# Nanobody against a DeoR-like HTH protein: reading the interface change by change

The residue to look at first is a phenylalanine on a strand of the target, an aromatic ring in the middle of a surface that also offers asparagines, a glycine, a glutamate and a few aliphatic side chains. The target is a DeoR-like protein with an HTH domain, from Bacillaceae, and the binder is a nanobody (VHH). Everything below, structures and outcomes alike, is an in silico prediction drawn from a model's score for the interface; nothing was measured.

Target sequence: MIEEALKKTIRVLSLFEMLNNGEIIRKKEAAERFKVSEKTIHRDLKEINIYYSKYKYNTLVNSVAYNRVEKGYFLKVRNT

Starting nanobody: QVQLQESGGGLVQAGGSLRLSCAASGRTDGINVMGWFRQAPGKEREFVAAVVLISGRTYNADSVKGRFTISRDNAKNTVSLQMNSLKPEDTAVYYCAAGEIGPRREALYDYWGQGTQVTVSS

Folding the sequences together gives this model.
Amino acid sequence: MIEEALKKTIRVLSLFEMLNNGEIIRKKEAAERFKVSEKTIHRDLKEINIYYSKYKYNTLVNSVAYNRVEKGYFLKVRNT
Amino acid sequence: QVQLQESGGGLVQAGGSLRLSCAASGRTDGINVMGWFRQAPGKEREFVAAVVLISGRTYNADSVKGRFTISRDNAKNTVSLQMNSLKPEDTAVYYCAAGEIGPRREALYDYWGQGTQVTVSS
């Protein structure tokens, strides 16, 4: 139970770091890396998006968005 | 839609230094990664350095680590590459690139400059 909660925390922080590093996150690759379902990865990304929308962590961030060409999620920034 | 303009290239003796600059103009919406790639004659273009604009995180290729430093100035969408301890093998055309994602993979960059020649003589 404690290990499962820690695993989620580390996974979400890792996805958050990847987004802030300008990387693209593909659900299948992330699911394999963290040994969870793609649905779980999708929920994690949705939660990160909610964090940005509600708490204004960085006013330059618009959203966690999907890139159809690269088939993955990335951090979309606002106009600069 | 976005124009990238490199400057600062030229001829330099081995051991010397150069500073490249890249200015982005036009509609810069969504640009979050800017970087430098280089292509030597007869070789594939390779990653040199990048910076993620929202975080400031930088990346360097192993071949230039400790010698090249990428930085952004206080104005957004402008980056520089300080190149120290230059070697003849650093001779290449250096390209500025920008995109929403990257940082190391050239295929992920959407916008490219025309390139600036750097020549390091022995």

Numbering runs sequentially along each chain, so it won't match the usual antibody schemes. The phenylalanine is target Phe74. In the starting design, binder CDR3 covered it with Glu100 and Ile101, CDR2 ran along target Asn20, Asn21, Leu60 and Val61, and CDR1 reached Val77 and Asn79. Each candidate below was compared with the baseline, meaning the best design up to that point.

## CDR3 over Phe74, with the CDR1 edge

The first candidate was I101F, in CDR3. Entry for the I101F variant of this binder: predicted to be a far improved binder, so it became the baseline. Ile101 had packed against target Gly22, Ile24 and Phe74. Phe101 kept Ile24 and Phe74, gave up Gly22, and added Asn67 and Glu70. A likely reason is that a larger, aromatic side chain covers more of the surface around Phe74.

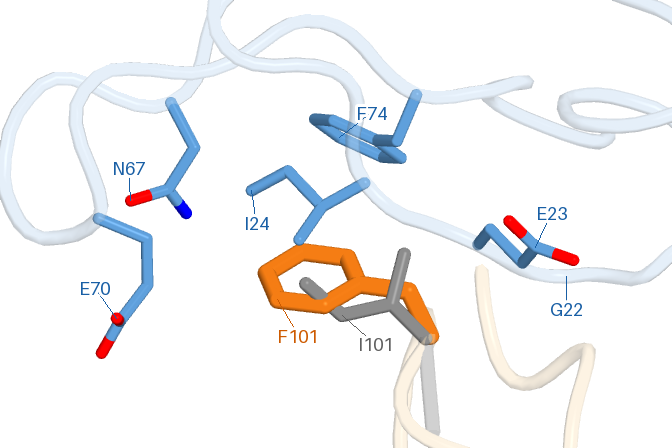
Close-up of I101F with target residues Ile24, Asn67, Glu70 and Phe74; the old side chain is gray, the new one orange and the target blue. Here and below, any dashes link polar atoms that lie close in one sampled model; some don't hold up in repeat predictions, and the text doesn't count them.

Next came I31F/R105W, one change in CDR1 and one in CDR3. The sequence containing I31F/R105W was predicted to bind the target far more loosely, and the baseline stayed. Ile31 had only grazed target Val77, while Arg105 sat near target Arg26, two positive charges side by side. Removing that clash of charge might have been expected to help. The model gave no reliable placement for the variant, so the contacts don't explain the loss or divide it between the two changes.

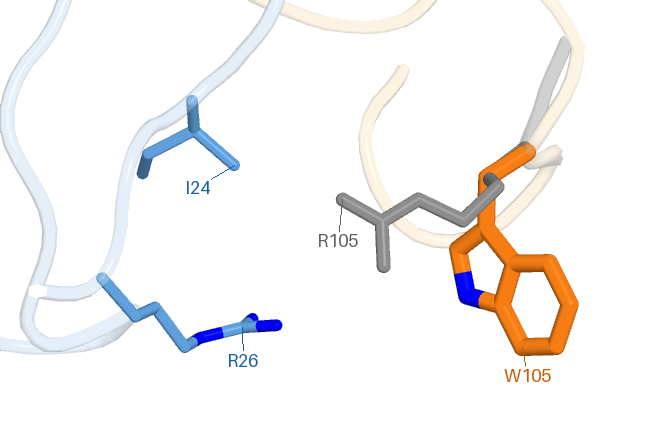
R105W laid onto the earlier design's pose, near target Ile24 and Arg26.

N32Y/F101Y followed, again pairing CDR1 with CDR3. Its affinity for the target was estimated to be far lower than that of the baseline, which was kept. Asn32 had packed on target Val77, and Phe101 on Ile24, Asn67, Glu70 and Phe74. Both replacements are tyrosines, and one possible reason is that the added bulk at position 32 did not fit. With no trustworthy pose, that stays a guess.

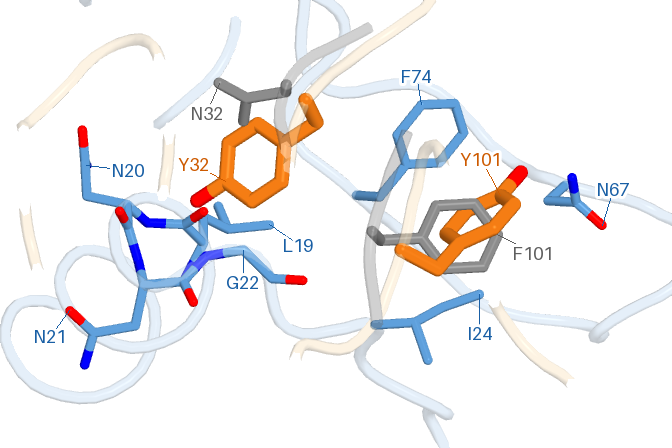
N32Y and F101Y laid onto the earlier design's pose, with target residues including Gly22, Ile24, Asn67 and Phe74.

## Around Gly22: CDR3, CDR1 and CDR2

G102T changed a single CDR3 residue. As a result of G102T, predicted affinity decreased sharply, and the baseline stood. Gly102 had paired backbone to backbone with target Gly22 through a hydrogen bond. Threonine still has a backbone, so the bond was not ruled out in principle, but its branched side chain may have been too bulky for so close an approach. The model could not settle on a pose to check this.

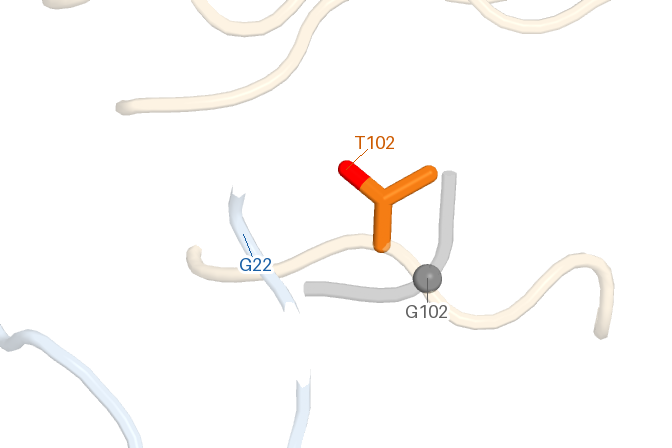
Close-up of G102T beside target Gly22.

I31P/I54E touched CDR1 and CDR2. Entry for the I31P/I54E variant: predicted to be a severely impaired binder, and not carried forward. Ile31 had made only slight contact with target Val77, but Ile54 had packed on Leu60, Val61 and Val77, all of them aliphatic. A charged glutamate is a poor match for such a greasy patch, which is the likelier reason, though the proline was never tested apart from it.

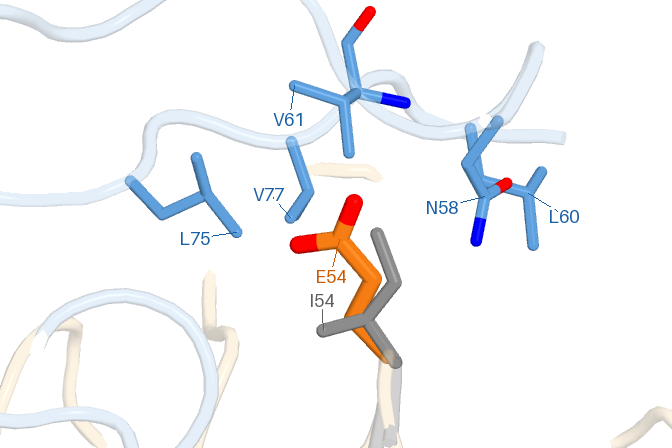
I54E laid onto the earlier design's pose, with target Leu60, Val61 and Val77.

V33Y/R57P was another CDR1 and CDR2 pair. The sequence containing V33Y/R57P was predicted to bind the target much more loosely, leaving the baseline in place. Val33 had lightly touched target Gly22, and Arg57 had packed on Asn21. Proline lacks arginine's long side chain, so that packing was probably lost; tyrosine is also much larger than valine. Without a dependable pose, the two can't be told apart.

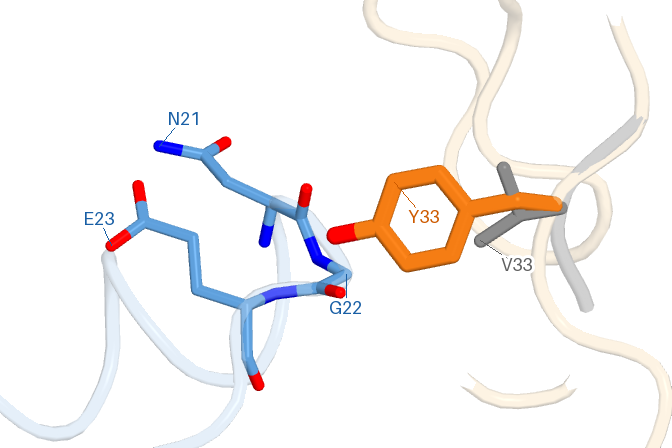
V33Y laid onto the earlier design's pose, near target Asn21, Gly22 and Glu23.

V33I/G102S returned to two positions already tried. The variant's affinity was estimated to be higher than that of the baseline, and it became the new one. Ile33 still brushed target Gly22, and Ser102 kept the backbone-to-backbone hydrogen bond with Gly22. Elsewhere, binder Arg105 gained a salt bridge to target Glu70. That pairing of opposite charges may account for the gain, but nothing shows which change brought it about.

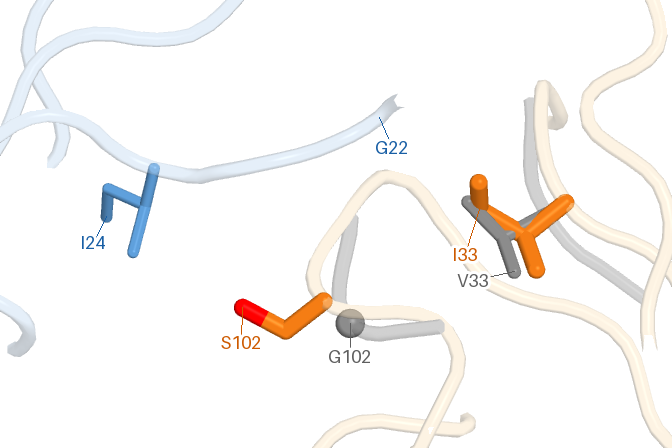
Close-up of V33I and G102S with target Gly22 and Ile24.

V52Q/R57T changed two CDR2 residues. As a result of V52Q/R57T, predicted affinity decreased by a large margin, and the baseline held. Val52 had packed on target Asn21 and Gly22, and Arg57 on Asn21. Threonine is far shorter than arginine and glutamine more polar than valine, so weaker packing along this stretch is plausible. The variant's pose was too uncertain to confirm it.

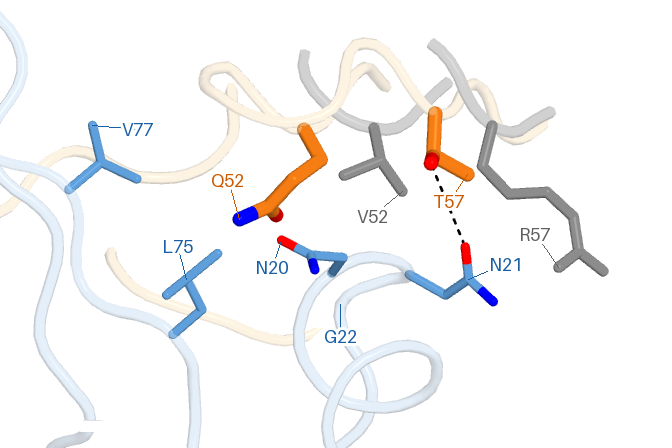
Close-up of V52Q and R57T with target Asn20, Asn21 and Gly22.

## CDR2 along Asn20 and Asn21

S55T was a single CDR2 change. Entry for the S55T variant: predicted to be an impaired binder, and set aside. The local contacts looked the same before and after: the side chain hydrogen-bonded to the backbone of target Asn20 and packed on that residue. What disappeared was the packing of neighboring Val52 on Gly22. Threonine's extra methyl may have caused a small shift, a tentative reading.

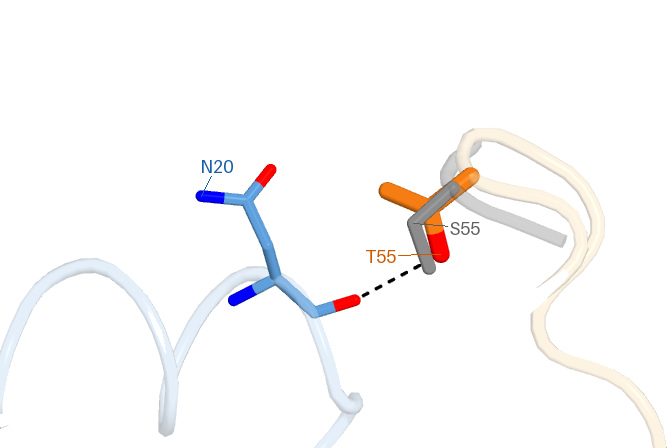
Close-up of S55T with target Asn20.

R27F/Y59N paired a CDR1 change with one in CDR2. The sequence containing R27F/Y59N was predicted to bind the target with about the same tightness, so the baseline was retained. Position 27 had no steady contact in either version. Tyr59's side chain had hydrogen-bonded to the backbone of target Asn21, whereas Asn59 only grazed it. Arg57 swapped its packing on Asn21 for a salt bridge to Glu17, Ile54 reached Asn58, and Pro103 packed on Gly22. Those gains may have offset the losses.

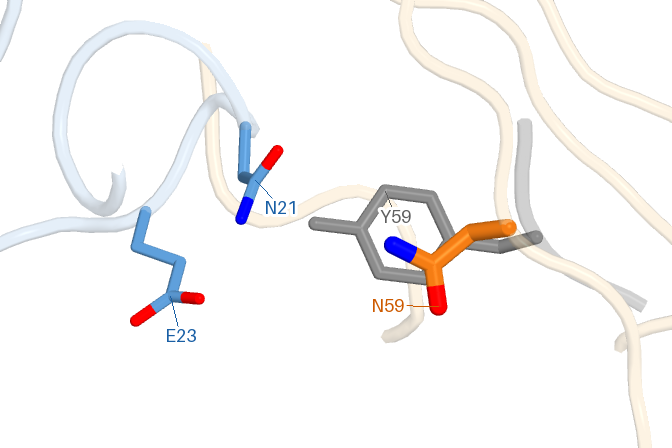
Close-up of Y59N with target Asn21 and Glu23.

## CDR3 and CDR2 between Gly22 and Glu70

S102M was a lone CDR3 change. Its affinity was estimated to be lower than that of the baseline, which stayed. Met102 kept the backbone hydrogen bond with target Gly22 and even added packing on Ile24. The listed contacts therefore don't explain the drop; a long, flexible side chain may simply cost more here than it returns.

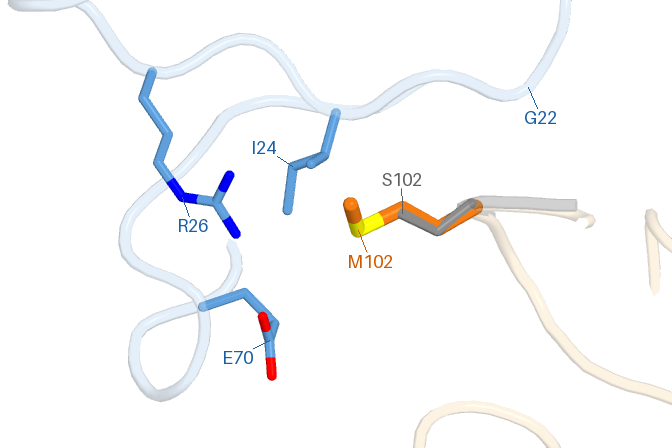
Close-up of S102M with target Gly22, Ile24, Arg26 and Glu70.

S55L/R57W changed two CDR2 neighbors. As a result of S55L/R57W, predicted affinity decreased greatly, and the change was dropped. Ser55 had held the backbone of target Asn20 with a side-chain hydrogen bond, and Arg57 had packed on Asn21. Leucine's side chain cannot hydrogen-bond, so that anchor would be gone. The tryptophan's share is unknown, since no pose was reliable.

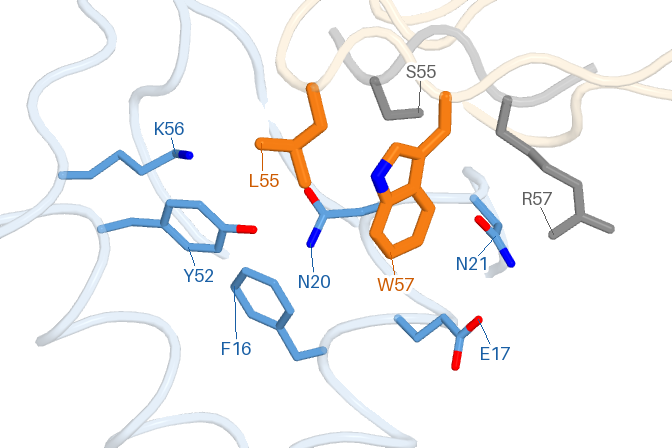
Close-up of S55L and R57W with target residues including Glu17, Asn20 and Asn21.

F101Y now came alone. Entry for the F101Y variant: predicted to be an impaired binder, so Phe101 remained. Tyr101 still packed on target Ile24, Glu70 and Phe74, and it exchanged packing on Asn67 for a hydrogen bond to it. Thr28 also gained a hydrogen bond to Thr80. More hydrogen bonds did not mean a better prediction; the added polarity may suit this mostly packed contact less well.

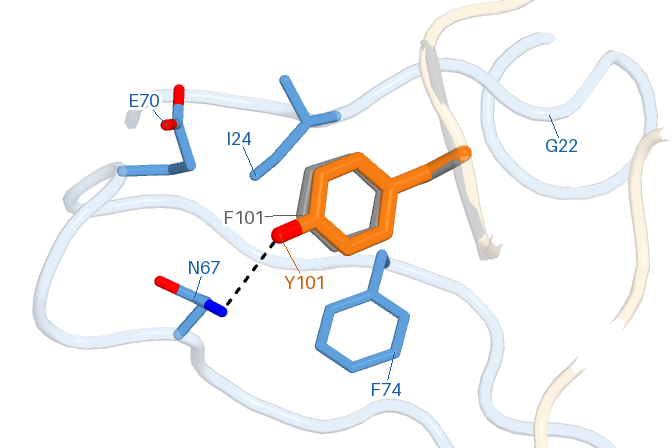
Close-up of F101Y with target Ile24, Asn67, Glu70 and Phe74.

Y59T/F101Y joined that change to one in CDR2. The sequence containing Y59T/F101Y was predicted to bind the target far more loosely, and the baseline stayed. Tyr59 had hydrogen-bonded to the backbone of target Asn21, a reach that the much shorter threonine probably lacks. F101Y alone had cost less than this, so Y59T seems to have added harm, though the pose was again unreliable.

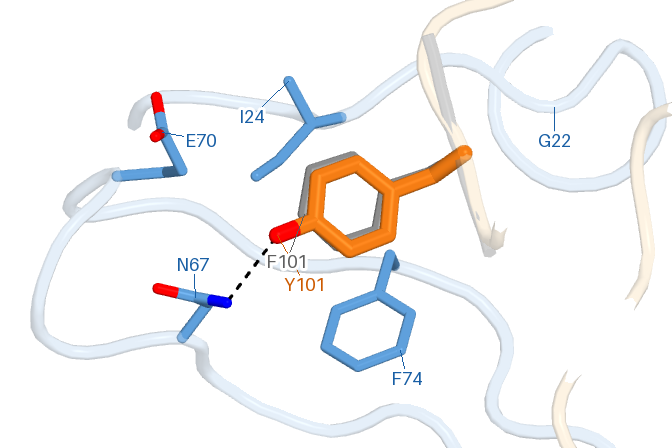
Close-up of F101Y, from the Y59T/F101Y candidate, with target Ile24, Asn67, Glu70 and Phe74.

## CDR1 at Asn79 and Thr80, and back to Gly22

T28S/E100Q combined CDR1 and CDR3. The variant's affinity was estimated to be higher than that of the baseline, and it was carried forward. Thr28 had just touched target Thr80; Ser28 hydrogen-bonded to both its backbone and its side chain. Gly30's backbone gained a hydrogen bond to Asn79, and Ile54 packed on Asn58. Gln100 packed on Phe74 as Glu100 had. The new polar contacts near Thr80 fit the gain, but the loss of a negative charge at position 100 could also have contributed.

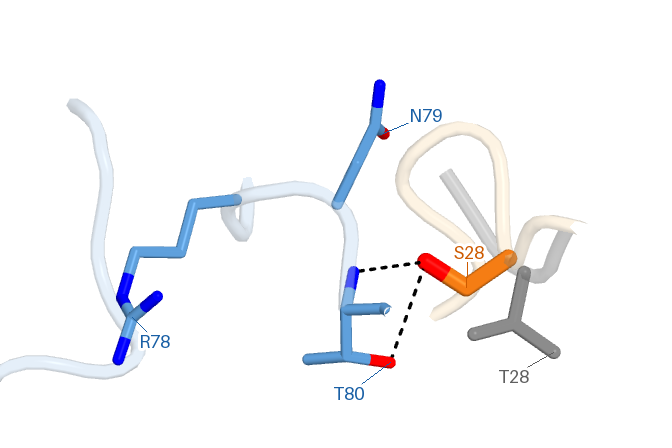
Close-up of T28S with target Arg78, Asn79 and Thr80.

V52T/S102H altered CDR2 and CDR3. As a result of V52T/S102H, predicted affinity decreased heavily, and the baseline stood. Thr52 kept Asn21 but lost target Gly22, while His102 kept its backbone bond to Gly22 and packed on Ile24. Ser28 lost its bond to the Thr80 backbone, and Gly30 traded Asn79 for a backbone pairing with Val77. Threonine is more polar than valine, which may have weakened the packing, but the contact changes look small for so large a drop.

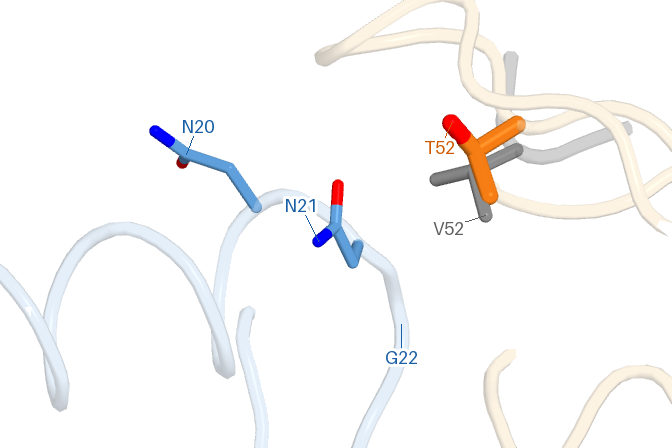
Close-up of V52T with target Asn20, Asn21 and Gly22.

G30F/S102A was again a CDR1 and CDR3 pair. Entry for the G30F/S102A variant: predicted to be an impaired binder, and not adopted. Phe30 packed on target Asn62, Lys76, Val77 and Arg78, but the backbone bond from position 30 to Asn79 was lost, as was Ser28's to the Thr80 backbone. Ala102 kept the Gly22 pairing. The bulky ring may have disturbed the polar contacts beside it.

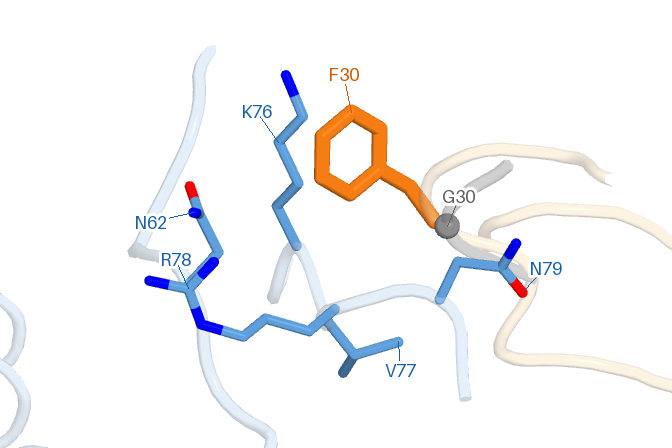
Close-up of G30F with target Asn62, Lys76, Val77, Arg78 and Asn79.

The best design overall was therefore the one carrying T28S, V33I, E100Q, I101F and G102S, predicted to bind far better than the start.

Final nanobody: QVQLQESGGGLVQAGGSLRLSCAASGRSDGINIMGWFRQAPGKEREFVAAVVLISGRTYNADSVKGRFTISRDNAKNTVSLQMNSLKPEDTAVYYCAAGQFSPRREALYDYWGQGTQVTVSS

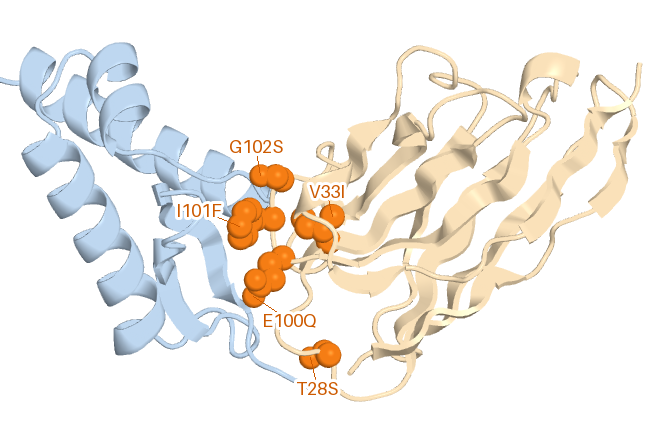
The whole final complex, target pale blue and binder pale orange, with the side chains that differ from the start as orange spheres.

## What this target wants from a binder

The predictions favor a phenylalanine at binder position 101, packed over target Ile24, Asn67, Glu70 and Phe74. Isoleucine covered less, and tyrosine scored worse even with an extra hydrogen bond. Beside it, position 102 should stay small so that its backbone can pair with Gly22. Serine was in the best design, though it arrived with V33I; threonine and methionine each lost ground alone. Arg105 is worth keeping for its salt bridge to Glu70, despite Arg26 nearby.

In CDR2, the predictions favor a serine at 55 to hold the Asn20 backbone; even threonine was worse. Keep aliphatic residues at 52, against Asn21 and Gly22, and at 54, against Leu60, Val61 and Val77. Keep arginine at 57. The replacements at these three positions all failed, but always in pairs, so the evidence is suggestive. Tyr59 looks useful but not essential, since asparagine was tolerated alongside R27F.

In CDR1, a small hydroxyl residue at 28 and glycine at 30 suit the polar stretch at Asn79 and Thr80, with the caveat that both were tested only in pairs. Avoid charge against the aliphatic patch, bulk beside Gly22, and trading packing near Phe74 for one more hydrogen bond.